# Designing a minibinder for a bacterial NIPSNAP domain-containing protein

A histidine stands out on one helix of the target, a bacterial NIPSNAP domain-containing protein, where several side chains of the 93-residue starting minibinder converge.

Target sequence: MFLIRDIMYCQPGKARPMVEKFKALARLTDKLGFARMRVMTDVSAERYWTVVAEFEVASLEEYTQQTRKSMELPEFQAAMAGYHDLIASGRREIYQLES

Starting binder sequence: MSEKKRKALRHLLDAAENPEKAGGMFGIEFIIYNVINEVEDPEEKKRAKEILRKYPDEVEERVLEKARKLLSSDDEEEAFRELIKTILEVDEQ

Predicted starting complex, target first:
Amino acid sequence: MFLIRDIMYCQPGKARPMVEKFKALARLTDKLGFARMRVMTDVSAERYWTVVAEFEVASLEEYTQQTRKSMELPEFQAAMAGYHDLIASGRREIYQLES
Amino acid sequence: MSEKKRKALRHLLDAAENPEKAGGMFGIEFIIYNVINEVEDPEEKKRAKEILRKYPDEVEERVLEKARKLLSSDDEEEAFRELIKTILEVDEQ
């Protein structure tokens, strides 16, 4: 089982709009039966205006295919419109769960 | 050129110049997808999306290479057309 952690370092003051986009995305992924997405923001972290999205997957290949398929959905496109206006930079961390 | 189209183009050009902007959950493939969404001709849009799905790595490589050459372009509409042409040509070679 893998934990995928996507870290979005947002433009100053843009974390709240990004959270709203990811909450909408999390509702869509729940409806589609995909892994539950946790969305969180910094209280005390390396950088201000940080949004993190996490999920657990059994297969990295399956995750990639689900993401690509989702991009075609109008609801996904509506939720994620303007994502790149809000982000300054980002990175991905992938962990093997040991428990 | 509409505001949406200009923003999509700008995001791609920014990512070509500063690759860290394509980090996080949605990377270069999504940026390219958003550019394709602004194509006005429905058949051309559909074909570009199919090509991106079939050949994602080649589309990404060629589009970023083209985008880097277009960073100094004064004509946004021409730059947009060149990027779409680049995508469509992936399946024609």

That histidine, target His84, initially meets binder His11, Phe26, Phe30 and Ile31. All structures and effects here come from computed predictions, not measurements. Each round applies one or more swaps to the parent, the best binder so far, and they carry forward only if the result ranks higher.

1. What does Ile31Tyr do in the binder's second helix? It brings a large predicted gain and becomes the parent. Isoleucine only rests against target His84, whereas tyrosine also hydrogen-bonds to it. Binder Asp14 and Lys21 now reach the histidine too, which probably outweighs a few contacts lost elsewhere.

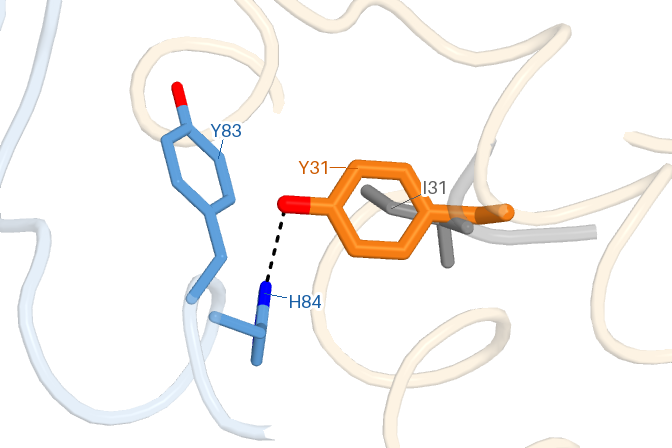
Ile31Tyr beside target Tyr83 and His84, with the old side chain gray, the new one orange and target residues blue. Here and below, any dashes link polar atoms that lie close in one sampled model; only those that persist from model to model count as bonds in the text.

2. How does Arg53Trp fare in the third helix? It is predicted to be neutral. The arginine only grazes target Glu72, while tryptophan lies against target Arg68 and forms a backbone hydrogen bond with it. Binder Phe30 loses target Phe76, perhaps offsetting the new contact.

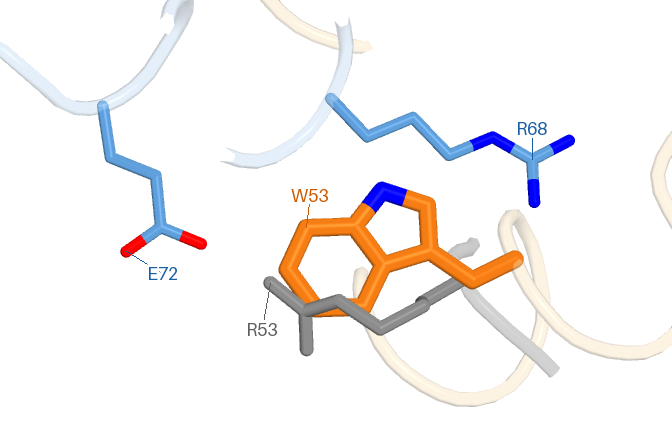
Arg53Trp with target Arg68 and Glu72.

3. What follows from His11Phe in the first helix, with Tyr31Trp and Tyr33Phe in the second? The set is predicted to be severely damaging. The binder can no longer be placed reliably. Removing the groups that hydrogen-bond to target Asp85 and His84 may matter, but no swap is isolated.

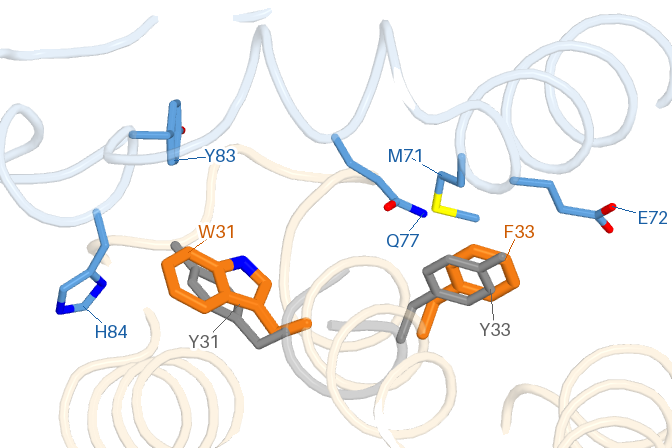
Tyr33Phe and Tyr31Trp near target Met71, Glu72 and His84.

4. What about Met25Tyr in the loop after the first helix, together with Phe30Trp and Arg53Trp? The trio is predicted to be beneficial and is kept. Tyr25 retains target Asp6, Phe22 and Phe55, adding Leu25 and a backbone hydrogen bond to Tyr83. Trp30 adds target Gln77, and Trp53 meets target Arg68. Larger rings plausibly fill this mostly hydrophobic surface better, though the credit cannot be divided.

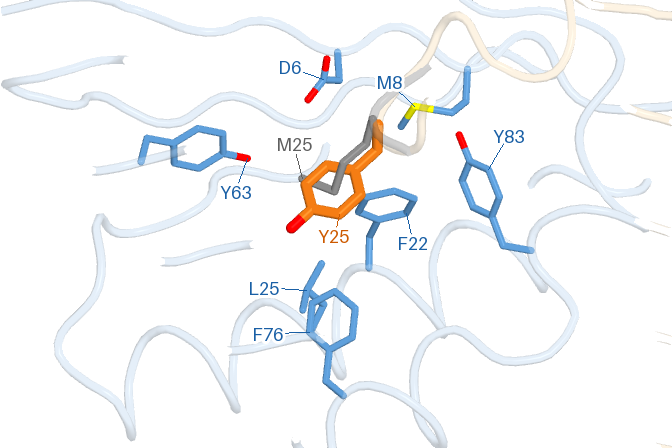
Met25Tyr among target Asp6, Phe22, Leu25 and Tyr83.

5. How do the loop swaps Gly23Tyr and Tyr25Met compare with the parent? They rank far lower. Gly23 pairs its backbone with target strand residues Arg91 and Arg92, whereas tyrosine leans on that strand without those hydrogen bonds. Met25 gives up target Leu25, Phe55 and Tyr83. Either loss could contribute.

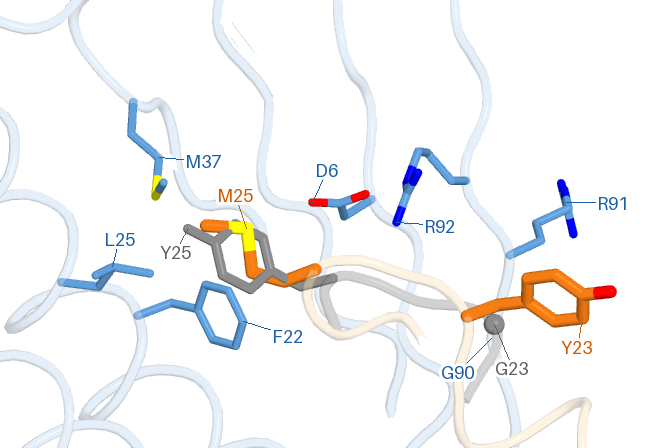
Tyr25Met and Gly23Tyr with target Phe22, Arg91 and Arg92.

6. What happens with Glu20Ile and Gly24Tyr in the same loop? The result is a large predicted loss, with no dependable binding arrangement. In the parent, Glu20 pairs its backbone with target Gly90, and Gly24 lies close to two target strands. There may be no room for a ring there.

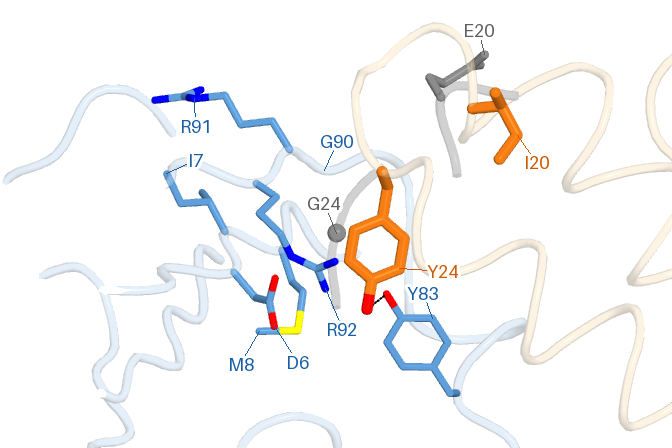
Gly24Tyr and Glu20Ile near target Ile7, Gly90 and Arg91.

7. Do His11Tyr and the loop swap Lys21Tyr change the ranking? They are predicted to be tolerated, and the parent stays. Tyr11 preserves the hydrogen bond to target Asp85, and both tyrosines still touch target His84. Tyr21 also reaches target Ile87 and Ala88, without evident benefit.

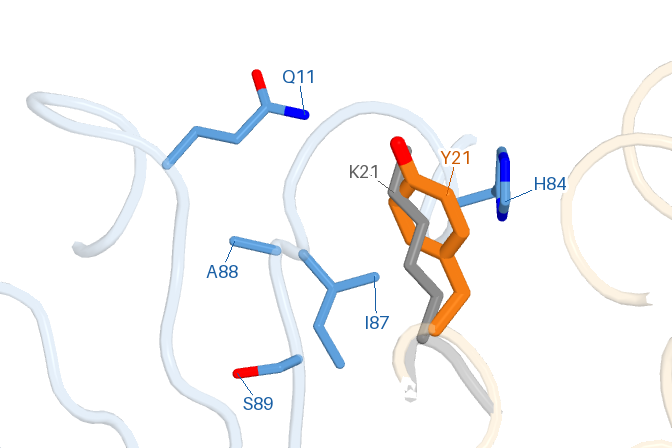
Lys21Tyr beside target His84, Ile87 and Ala88.

8. What comes of Phe26Met in the loop and Glu29Lys in the second helix? They are predicted to be strongly deleterious, leaving the binder's placement uncertain. The parent's Phe26 nestles among target Phe76, Met80 and Tyr83, while its Glu29 forms a salt bridge with target Arg68. Losing the ring, reversing the charge, or both could be responsible.

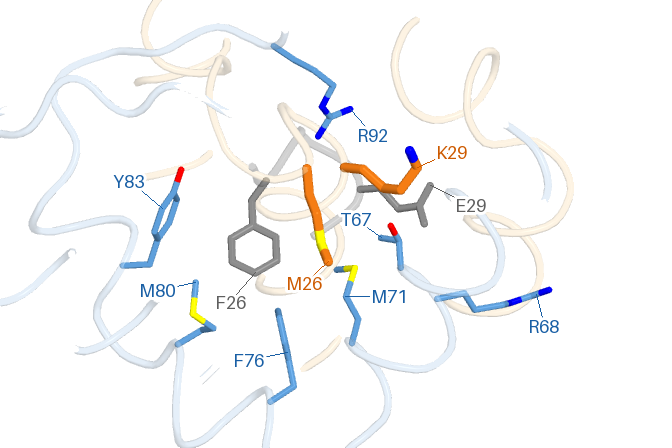
Phe26Met and Glu29Lys with target Arg68, Phe76, Met80 and Tyr83.

9. Where does Asp14Tyr in the first helix, paired with Trp30His, leave the design? It ranks much lower. Tyr14 touches target His84 but lacks aspartate's hydrogen bond. The smaller, more polar His30 keeps target Met71 while losing Phe76, Gln77 and Met80. Binder Gly23 also loses its strand pairing, so several anchors appear to weaken together.

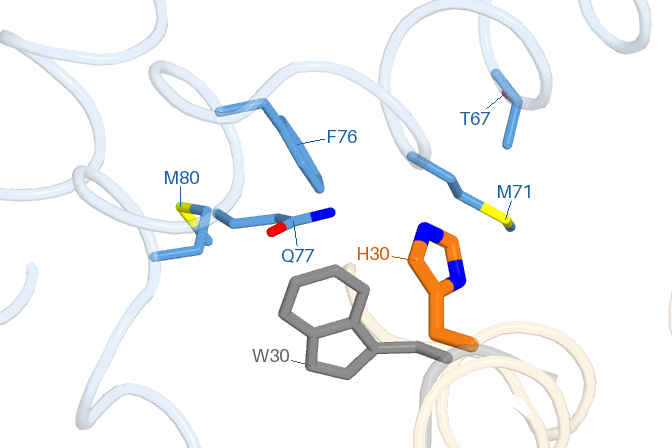
Trp30His facing target Met71, Phe76, Gln77 and Met80.

10. What is the effect of Gly23Val, Tyr31His and, in the fourth helix, Pro56Ile? Together they are predicted to be harmful. Val23 trades backbone hydrogen bonds for packing, His31 no longer hydrogen-bonds to target His84, and binder Tyr25 slips from several partners. Closer contact between Ile56 and target Arg68 apparently cannot compensate.

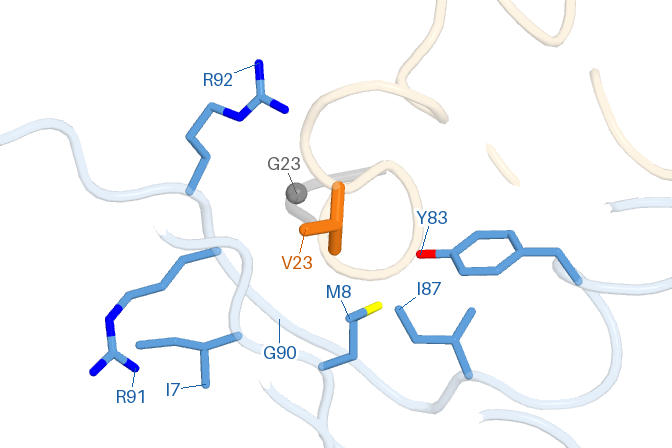
Gly23Val near target Ile87, Gly90, Arg91 and Arg92.

11. How do His11Arg and Tyr33Phe fare together? They are predicted to be advantageous and join the parent. Arg11 turns the hydrogen bond with target Asp85 into a salt bridge, and Phe33 holds target Met71 and Glu72 without a hydroxyl. Binder Lys49 gains a salt bridge to Glu72, so better charge pairing is a likely explanation.

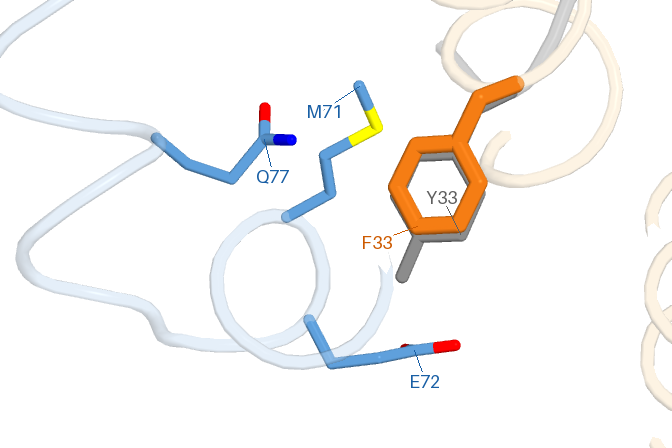
Tyr33Phe beside target Met71, Glu72 and Gln77.

12. What does Gly23Asp do alone? It is predicted to be harmless but is not kept. Aspartate retains the backbone bonds to target Arg91 and Arg92 and adds contact with Gly90, suggesting that the pairing matters more than glycine itself.

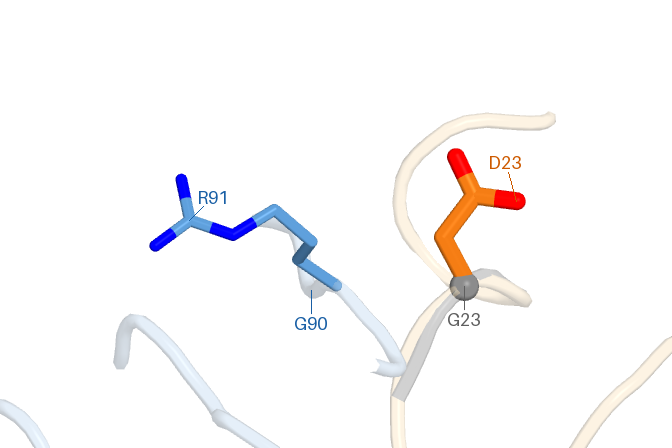
Gly23Asp with target Gly90 and Arg91.

13. And Lys21Thr alone? It is predicted to be highly damaging. Lysine lies against target His84, whereas the short, branched threonine only brushes target Ala88 and Ser89. Binder Asp14 also loses His84, and Gly23 loses its bond to target Arg91. The longer side chain may help hold this region in place.

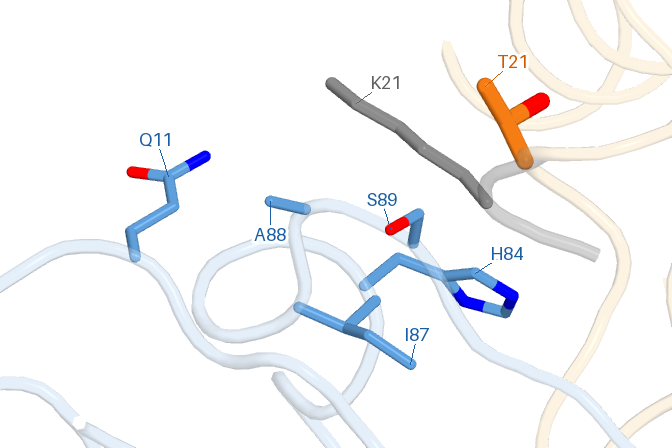
Lys21Thr near target His84, Ala88 and Ser89.

14. How does the binder respond to Glu20Tyr with Phe33His? It ranks far lower, and no trustworthy complex emerges. In the parent, Glu20 sits against target Ser89, and Phe33 covers target Met71 and Glu72. Without new contacts to inspect, the cause remains open.

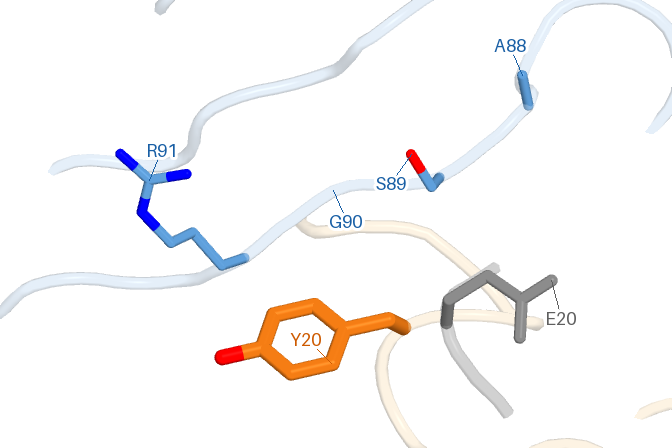
Glu20Tyr beside target Ala88, Ser89 and Gly90.

15. What does Gly23His do in the loop? It is predicted to be neutral, so glycine stays. Like aspartate, histidine touches target Gly90 and preserves the backbone pairing with Arg91 and Arg92. Even a ring seems acceptable when those bonds survive.

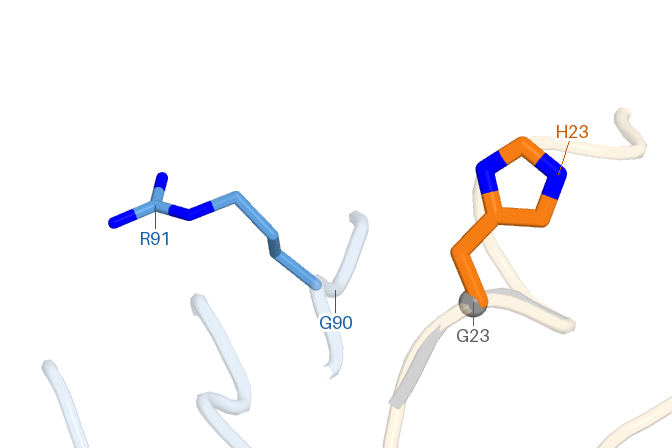
Gly23His with target Gly90 and Arg91.

16. What results from Glu17Gln, Lys21Ser and Val59Ile? They produce a large predicted loss. Positions 17 and 59, in the first and fourth helices, make no lasting target contact before or after. Ser21 loses target His84, while binder Arg11 loses its salt bridge and Asp14 its hydrogen bond. The resemblance to round 13 points toward serine without proving it responsible.

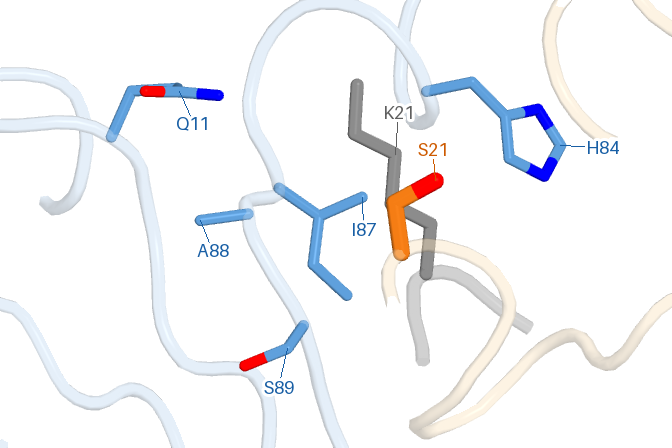
Lys21Ser near target His84, Ile87 and Ser89.

17. How do Lys21Ile, Gly24Ser and the second-helix swap Asn37Gln perform? They are predicted to be very harmful. Ile21 still touches target His84, and position 37 still only skims target Gln77. Ser24 gains hydrogen bonds to the backbone of target Ile7 and Arg91, but binder Tyr25 loses its bond to target Tyr83, and Trp30 loses target Gln77 and Met80. A side chain at position 24 may displace the loop, though this is not tested alone.

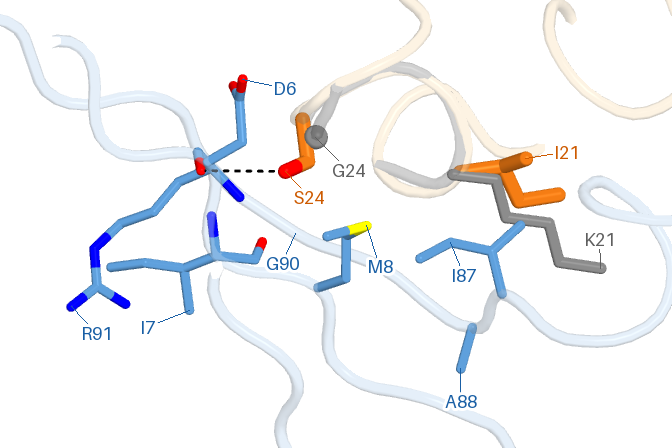
Gly24Ser and Lys21Ile among target Ile7, Ile87, Gly90 and Arg91.

18. What do Ala15Ile in the first helix and Glu29Ile do? The pair ranks lower. Ile15 presses on target His84, which alanine hardly reaches, while position 29 stays at the fringe of target Met71. Binder Lys21 loses His84, possibly through crowding, and binder Tyr25 loses target Phe55.

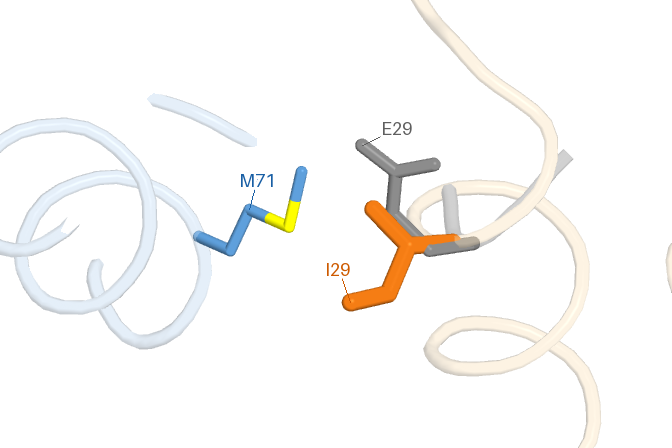
Glu29Ile beside target Met71.

The best design comes from round 11 and ranks far higher than the start, with a confidently predicted interface. It carries His11Arg, Met25Tyr, Phe30Trp, Ile31Tyr, Tyr33Phe and Arg53Trp.

Final binder sequence: MSEKKRKALRRLLDAAENPEKAGGYFGIEWYIFNVINEVEDPEEKKRAKEILWKYPDEVEERVLEKARKLLSSDDEEEAFRELIKTILEVDEQ

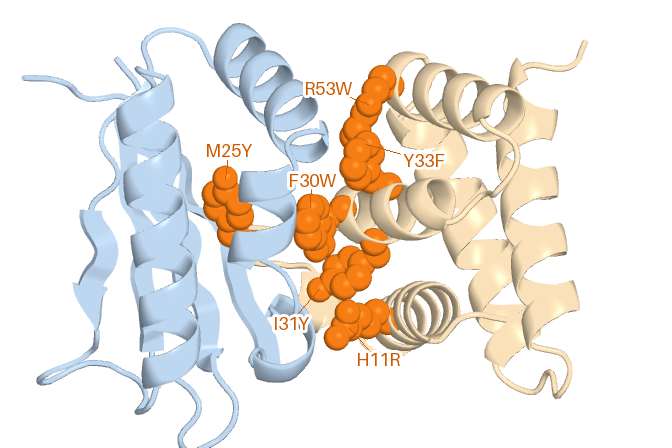
The final complex, with the target pale blue, the binder pale orange and side chains that differ from the start as orange spheres.

The predictions favor a binder that surrounds target His84 with both packing and hydrogen bonds. Binder Tyr31 has the clearest support, accompanied by Asp14, a long side chain such as lysine at position 21, and Arg11 paired with target Asp85. They also favor aromatic rings at binder positions 25, 26, 30 and 33, spread over target Phe22, Phe55, Met71, Phe76 and Met80, although that evidence comes from combined swaps.

Along target Gly90 to Arg92, the preferred binder loop keeps its backbone hydrogen bonds at positions 20 and 23. Position 23 accepts glycine, aspartate or histidine, while position 24 is safest as glycine. The changes to avoid are short polar residues at position 21, smaller replacements for the interface rings, and added bulk that comes at the cost of strand pairing or existing contacts with target His84.